Biochemist: How does a binder grip a surface where charged and polar side chains, well served by water, sit beside leucines and isoleucines? That is the problem at this site on the DNA-binding transcriptional repressor MarR, from the Bacteroidota/Chlorobiota group. The binder is a nanobody, and numbering runs sequentially along each chain, with no antibody scheme.

Target: MFSMKTSENIISDYFSNLEFTLKSYKKHLSSIFDKSSILITPDQWQVLDIIVNHKDIKYSEIAVISGKDIASVNRIIDLLNQKGYVSRQTDPNNRRRVILGVSNDGVKIHKRAGELINIESKKLLDGFKEKRIIKAGKDV

Starting nanobody: EVQLVESGGGLVQAGGSLRLSCAASGSISSIVYIGWYRQAPGKQRVVVASISSGGNIYYSNSVKGRFTISRDNAKNTVYLQMNSLKPEDTAVYYCWLELEGNPAYWGQGTQVTVSS

Predicted starting complex, target first:
């Protein structure tokens, strides 16, 4: 076959390695959440974080920011609402628009999980600075 | 494709006990959480107790030491033993199952009423 196919295979391998790394990080965060009795997943926290930090955000904007499809965003928001972390109210001026809010419990779990993520991200970044970031910087 | 059926709710005097059961059926894959939420009148639904995929058990502070969550070895049934019940425990109790990839399932709820 052509040398172009060999180059495309190398590029595909880089993206596969990035995907594996992200999945491994999410598994690590899930384990940390579990040990700390944080009863939401990292994907659920990501959506909650977007709602906390963006007033009057639309579902479509959450999808763009999170990189999730709209069906996934809908399922996560439904679940966060059912868990009592996110509230939904129909906009009185536009019945197709939903106004999202965060409950007191939602603020608490967002903060608690965010602190754990910050700690774990710093640990991983420190490890990368010593050995892995220098190596990845040469290759990327 | 998962159905959850709760049973065991009812009316009980303060200080009494109840045991809730939740039978899960359908296509049950990688469980992330299984457990119980409750919703008192006019309040938001809140977690009571759960078992994670790693086997870690969680209890809310309001029920710790009084409630015990357990599951059958077949992994299709979860129980909540509720001892030393208080009027504040009055709520609709929901069985809850969360799978990898964010699908979540809730039972219809079972009423627990604790009279003083």
């Amino acid at each position: 076959m052509f040398s172009m196919k060999t180059s495309e295979n190398i590029i595909s391998d880089y993206f596969s390695n990035l995907e594996f790394t992200l999945k491994s990080y999410k598994k690590h965060l899930s384990s940390i959440f579990d040990k700390s009795s944080i009863l939401i997943t990292p994907d659920q926290w990501q959506v909650l974080d977007i709602i906390v930090n963006h007033k009057d955000i639309k579902y479509s904007e959450i999808a763009v920011i999170s990189g999730k499809d709209i069906a996934s965003v809908n399922r996560i928001i439904d679940l966060l609402n059912q868990k009592g972390y996110v509230s939904r109210q129909t906009d009185p001026n536009n019945r197709r628009r939903v106004i999202l809010g965060v409950s007191n419990d939602g603020v608490k779990i967002h903060k608690r999980a965010g602190e754990l993520i910050n700690i774990e991200s710093k640990k991983l970044l420190d490890g990368f600075k010593e050995k892995r970031i220098i190596k990845a910087g040469k290759d990327v | 494709e998962v159905q959850l059926v709760e049973s065991g709710g009812g009316l009980v005097q303060a200080g009494g006990s109840l045991r809730l059961s939740c039978a899960a059926s359908g296509s049950i894959s990688s469980i992330v959480y299984i457990g119980w939420y409750r919703q008192a009148p006019g309040k938001q639904r809140v977690v009571v107790a759960s078992i994670s995929s790693g086997g870690n058990i969680y209890y809310s502070n309001s029920v710790k030491g009084r409630f015990t969550i357990s599951r059958d070895n077949a992994k299709n049934t979860v129980y909540l033993q509720m001892n030393s019940l208080k009027p504040e425990d009055t709520a609709v109790y929901y069985c809850w199952l969360e799978l990898e990839g964010n699908p979540a399932y809730w039972g219809q709820g079972t009423q627990v009423t604790v009279s003083s």

Structural biologist: Every structure and every effect on binding here comes from computation, not measurement. In the starting model, the nanobody's CDR1 and CDR2 meet the target's helical D34 and its loop from S37 to L39. CDR3 reaches the target's T41, Q44, I76, L79 and K83, while framework W106 contacts its Q82. Each step mutates the incumbent, the best design so far.

Biochemist: The first step is S52Y in CDR2, where the serine hydrogen-bonds to the target's D34. What happens?

Structural biologist: It is expected to reduce affinity. No reliable binding arrangement emerges, so I can only infer that the ring is too bulky for a spot where a small hydroxyl fits.

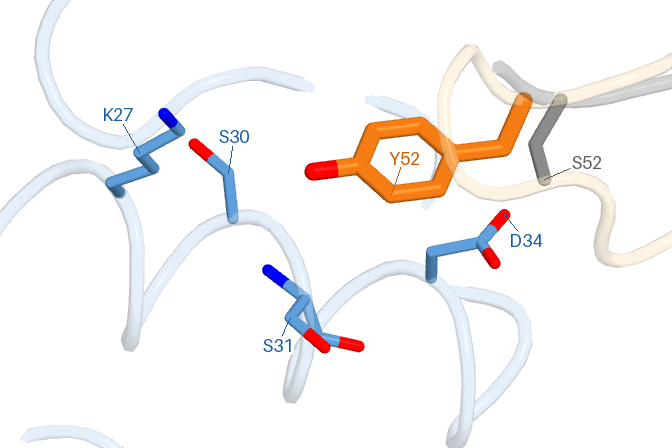
S52Y near the target's K27, S30, S31 and D34, with the old side chain gray, the new one orange and target residues blue. Each close-up shows one of several predicted models, with close polar atoms joined by dashes; the text goes by what most predictions agree on, which may be fewer bonds.

Biochemist: What about S50D? This CDR2 serine only grazes the target's L39.

Structural biologist: That is expected to reduce affinity sharply, and the model cannot place the nanobody with confidence. A carboxylate beside leucine would probably shed water without gaining a partner.

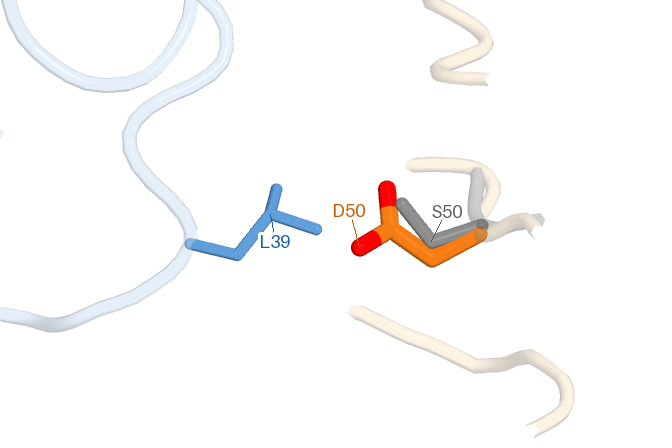
S50D beside the target's L39, with the variant laid onto the earlier pose.

Biochemist: Suppose S52H comes with N102K. S52 bonds to the target's D34, while N102 in CDR3 hydrogen-bonds to its T41 and Q44 and rests against I76.

Structural biologist: Together they are expected to reduce affinity greatly, again without a dependable pose. Another ring at binder position 52 is a suspect, but this step cannot separate the mutations.

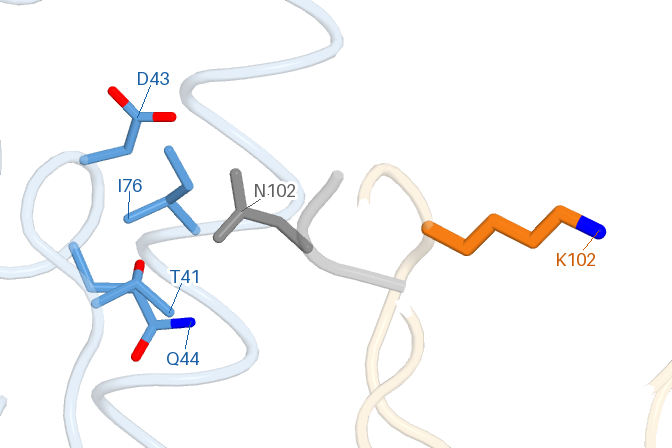
N102K laid onto the earlier pose near the target's T41, D43, Q44 and I76.

Biochemist: In CDR1, Y33 lies against the target's L39 and hydrogen-bonds to its I38 backbone. How does Y33T fare?

Structural biologist: The mutation is expected to reduce affinity, and the pose becomes uncertain. Threonine keeps a hydroxyl but may be too short to reach that loop.

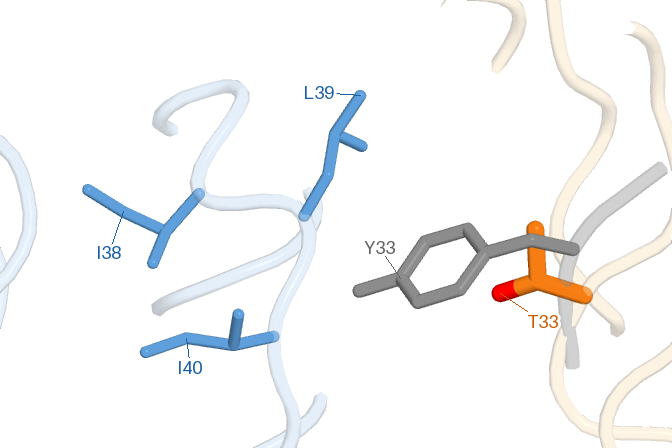
Y33T by the target's I38, L39 and I40.

Biochemist: Next come N56P and N102H. N56 in CDR2 touches and hydrogen-bonds to the target's D34, and N102 has its contacts with the target's T41, Q44 and I76.

Structural biologist: Predicted affinity is about unchanged, so the starting design stays. P56 merely brushes the target's D34, and H102 its R75. The binder's S52 loses its bond to D34, and Y33 shifts its backbone bond from the target's I38 to I40. The contacts don't explain why these losses cost so little.

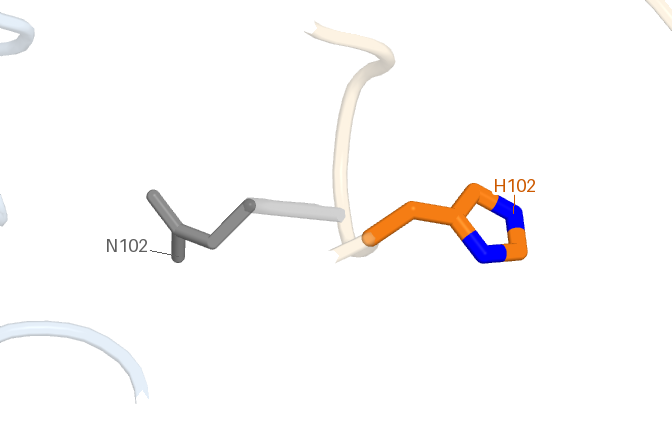
N102H, with the old binder laid onto the new pose and no target residue close enough to draw.

Biochemist: And G54R with A104M? G54 in CDR2 hardly meets the target's D34, and A104 in CDR3 sits against its L79.

Structural biologist: This pair is expected to enhance affinity and becomes the incumbent. R54 lies along the target's S30 and S31, while M104 covers its L79, Q82 and K83. The binder gives up Y37's contact with K83 and N102's bond to T41. Both longer side chains add contact surface, and flexible, nonpolar methionine plausibly suits leucine and the hydrocarbon stem of lysine. Neither can take sole credit here.

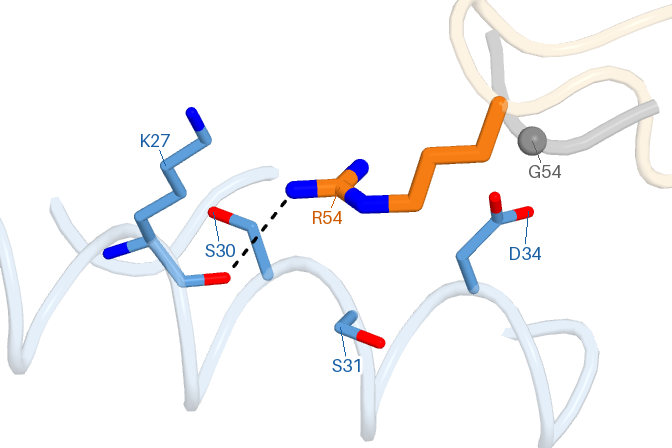
G54R near the target's K27, S30, S31 and D34.

Biochemist: In that design, the binder's Y33 just leans on the target's L39. What does Y33R do?

Structural biologist: It is expected to enhance affinity, and it is carried forward. R33 keeps the L39 contact and adds a salt bridge to the target's D34. Arginine seems to serve both chemistries, laying its stem against the leucine while its charged tip meets the carboxylate.

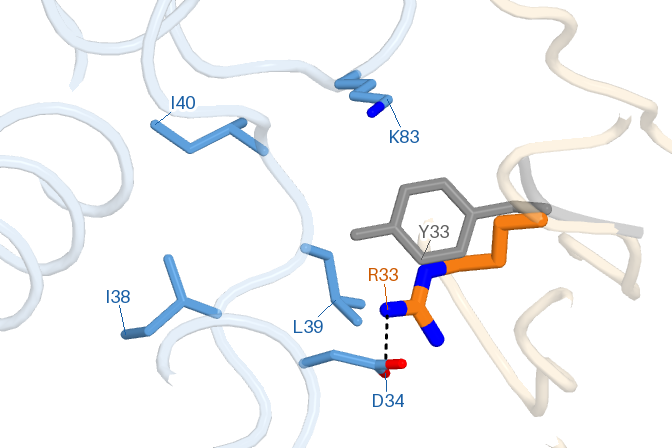
Y33R among the target's D34, I38, L39, I40 and K83.

Biochemist: Then R33Y arrives with N56S. Both old residues engage the target's D34, through a salt bridge and a hydrogen bond respectively, and R33 also touches its L39.

Structural biologist: The combination is expected to reduce affinity. Y33 still meets L39 and S56 still touches D34, but both polar links are gone, though the binder's M104 picks up contact with the target's Q82. Undoing the arginine could account for the decline, so the serine's share is unclear.

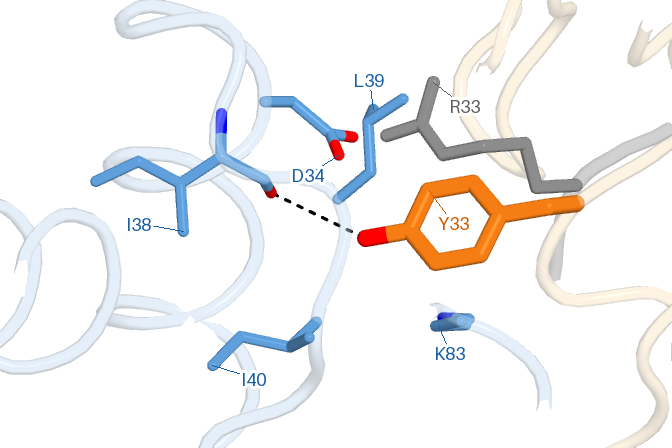
R33Y among the target's D34, I38, L39, I40 and K83.

Biochemist: How about S50K with W96G? S50 is at the edge of the target's L39, and W96 in CDR3 now only skims its K83.

Structural biologist: They are expected to reduce affinity severely, and no trustworthy complex is modelled. Lysine may repeat the problem of charge beside leucine, while removing tryptophan could undermine the base of CDR3. Either could be responsible.

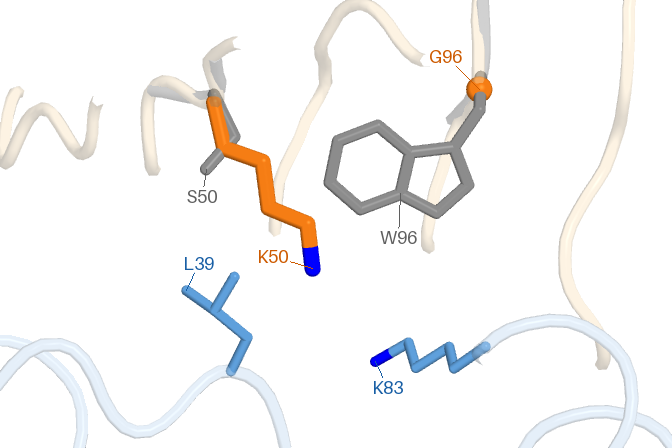
S50K and W96G laid onto the earlier pose near the target's L39 and K83.

Biochemist: Now take S52Y with E98S. S52 bonds to the target's D34. E98 in CDR3 hydrogen-bonds to its Q44, lies against L79 and forms a salt bridge with K83.

Structural biologist: This step is expected to reduce affinity by a wide margin, with the pose unresolved. S52Y was already unfavorable in the starting design. Serine at binder position 98 lacks glutamate's charge and reach, which probably adds to the damage.

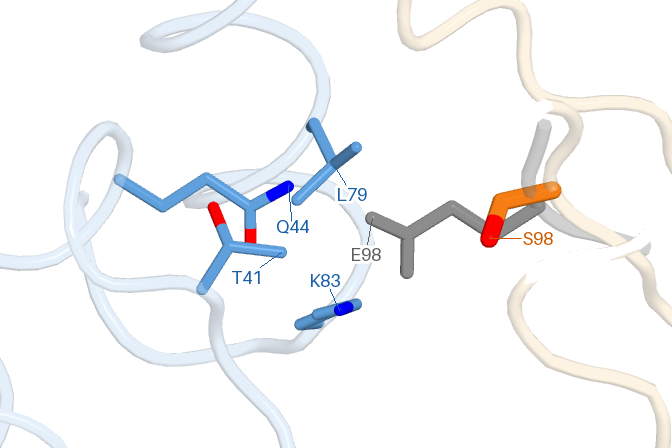
E98S laid onto the earlier pose near the target's T41, Q44, L79 and K83.

Biochemist: What of M104S alone? The methionine currently rests on the target's L79 and K83.

Structural biologist: That single mutation is expected to reduce affinity steeply. S104 touches only L79. The binder's W96 settles against K83, but its E98 loses contact with L79. Since the earlier gain also involved replacing a small alanine here, I infer that this patch favors a long nonpolar side chain.

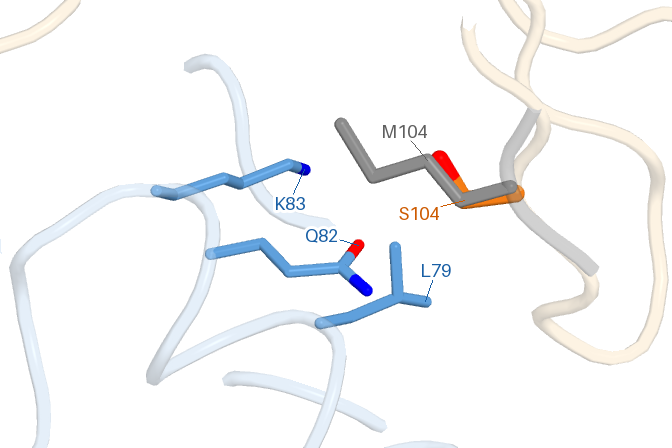
M104S beside the target's L79, Q82 and K83.

Biochemist: Consider Y58H and N102K. Y58 in CDR2 covers the target's S37 and L39, while N102 bonds to its Q44 and touches R75 and I76.

Structural biologist: These are expected to leave affinity much the same, and the incumbent stands. H58 keeps the tyrosine's contacts, suggesting that either ring can serve. K102 only brushes the target's R75 and L79, and the binder's E98 slips off L79. Tolerance of this lysine points toward S52H as the problem in the earlier pair, although the surrounding design differs.

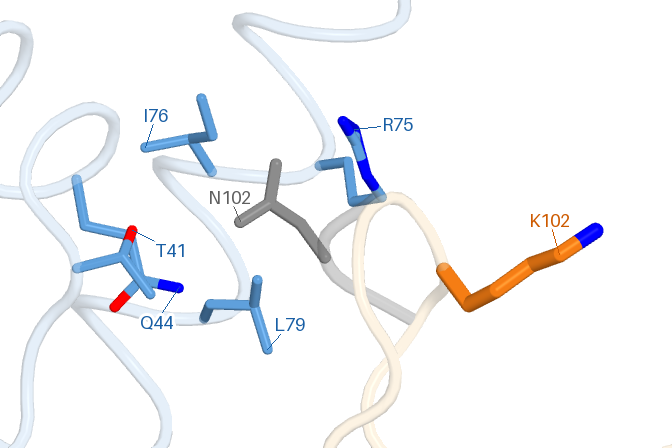
N102K near the target's T41, Q44, R75, I76 and L79.

Biochemist: E100K and P103T both fall in CDR3, and neither old residue has a steady contact with the target. What is the result?

Structural biologist: They are expected to enhance affinity, giving a new incumbent. K100 still has no consistent partner, T103 grazes the target's L79, and the binder's M104 gains contact with the target's Q82. These modest changes don't really explain the gain. Replacing proline might let the loop settle differently, but the mutations are not tested separately.

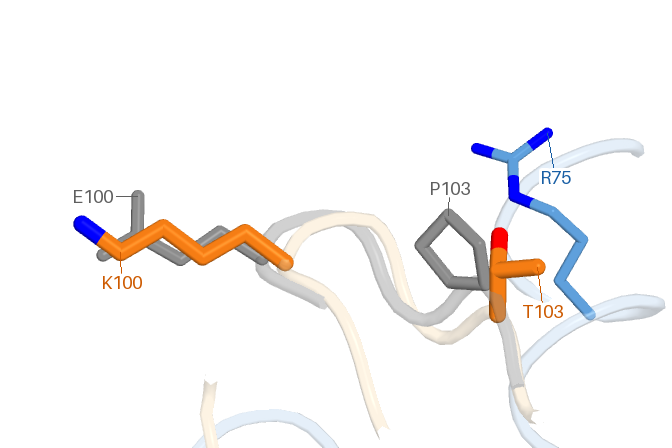
P103T and E100K, with the target's R75 drawn.

Biochemist: What about N56L with N102Y? N56 hydrogen-bonds to the target's D34, and N102 bonds to its Q44 while lying against R75 and I76.

Structural biologist: The pair is expected to reduce affinity. L56 touches the target's D34 and K35 without a hydrogen bond. Y102 bonds to the target's D43 instead of Q44 and spreads over D43, S72, R75 and I76. Other replacements of these asparagines were tolerated, so lost bonds alone are a weak explanation. Larger nonpolar surfaces may sit poorly against these charged groups.

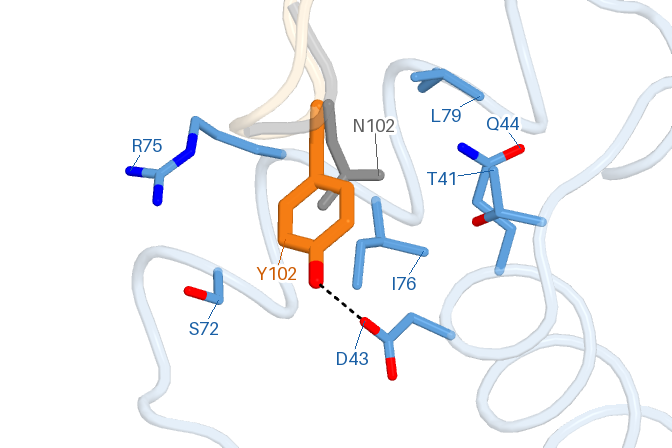
N102Y among the target's T41, D43, Q44, S72, R75, I76 and L79.

Biochemist: The binder's R54 now has a salt bridge with the target's D34, besides touching its S30 and S31. How does R54Q compare?

Structural biologist: Expected affinity hardly moves, and the arginine stays. Q54 makes only glancing contact with D34. The lost bridge may matter little because the binder's R33 already pairs with that carboxylate. This also suggests that A104M supplied much of the gain when it came with G54R.

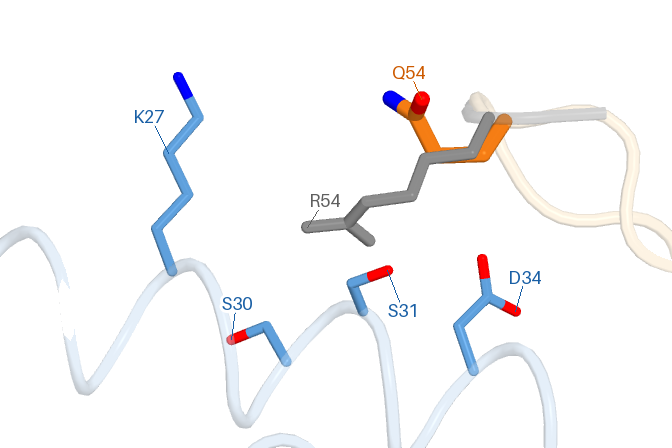
R54Q near the target's K27, S30, S31 and D34.

Biochemist: And E98D with G101A? E98 engages the target's Q44, L79 and K83, while G101 in CDR3 hydrogen-bonds through its backbone to the target's R75.

Structural biologist: This is expected to reduce affinity. D98 retains the salt bridge with K83 but loses Q44 and L79. A101 keeps the backbone bond, although the binder's N102 no longer touches R75. The shorter acid probably cannot span its partners, but alanine could also alter the loop.

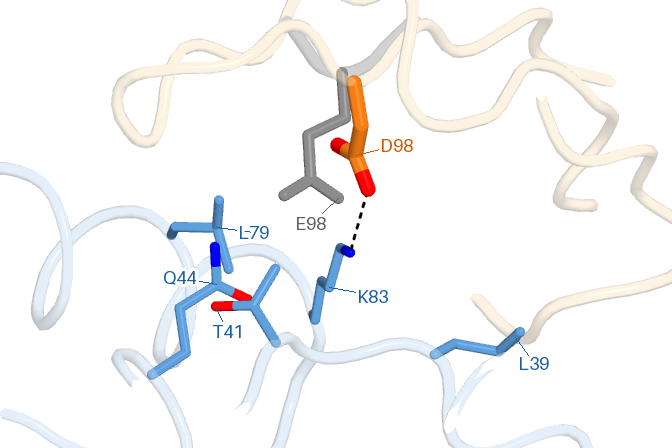
E98D among the target's L39, T41, Q44, L79 and K83.

Biochemist: Which design comes out best overall?

Structural biologist: The one carrying Y33R, G54R, E100K, P103T and A104M. Its interface is modelled with confidence, and together the mutations are expected to enhance affinity greatly over the start.

Final nanobody: EVQLVESGGGLVQAGGSLRLSCAASGSISSIVRIGWYRQAPGKQRVVVASISSRGNIYYSNSVKGRFTISRDNAKNTVYLQMNSLKPEDTAVYYCWLELKGNTMYWGQGTQVTVSS

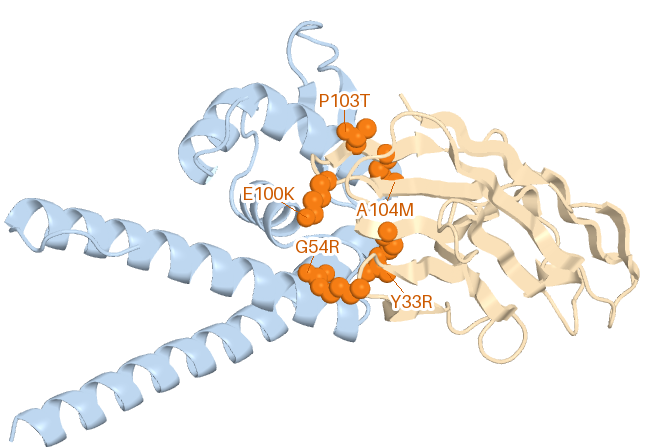
The final complex, with the target pale blue, the binder pale orange and side chains that differ from the start as orange spheres.

Biochemist: So what does this target want from a binder?

Structural biologist: The predictions most clearly favor arginine at binder position 33, spanning the target's D34 and L39, and a long nonpolar residue such as methionine at 104, over its L79, Q82 and K83. They also support glutamate at 98, with enough reach for the target's Q44 and K83, though it is only tested in pairs.

Around these, the favored binder keeps small serines at 50 and 52, a ring at 58 against the target's S37 and L39, and W96 at the base of CDR3. Framework V47 and W106 touch the target's L39 and Q82 but go untested. Binder positions 54, 56 and 102 look more forgiving, and K100 with T103 is favored for unclear reasons.

The predictions argue against charge at binder position 50, rings at 52, short side chains at 33, 98 or 104, and leucine at 56 paired with tyrosine at 102.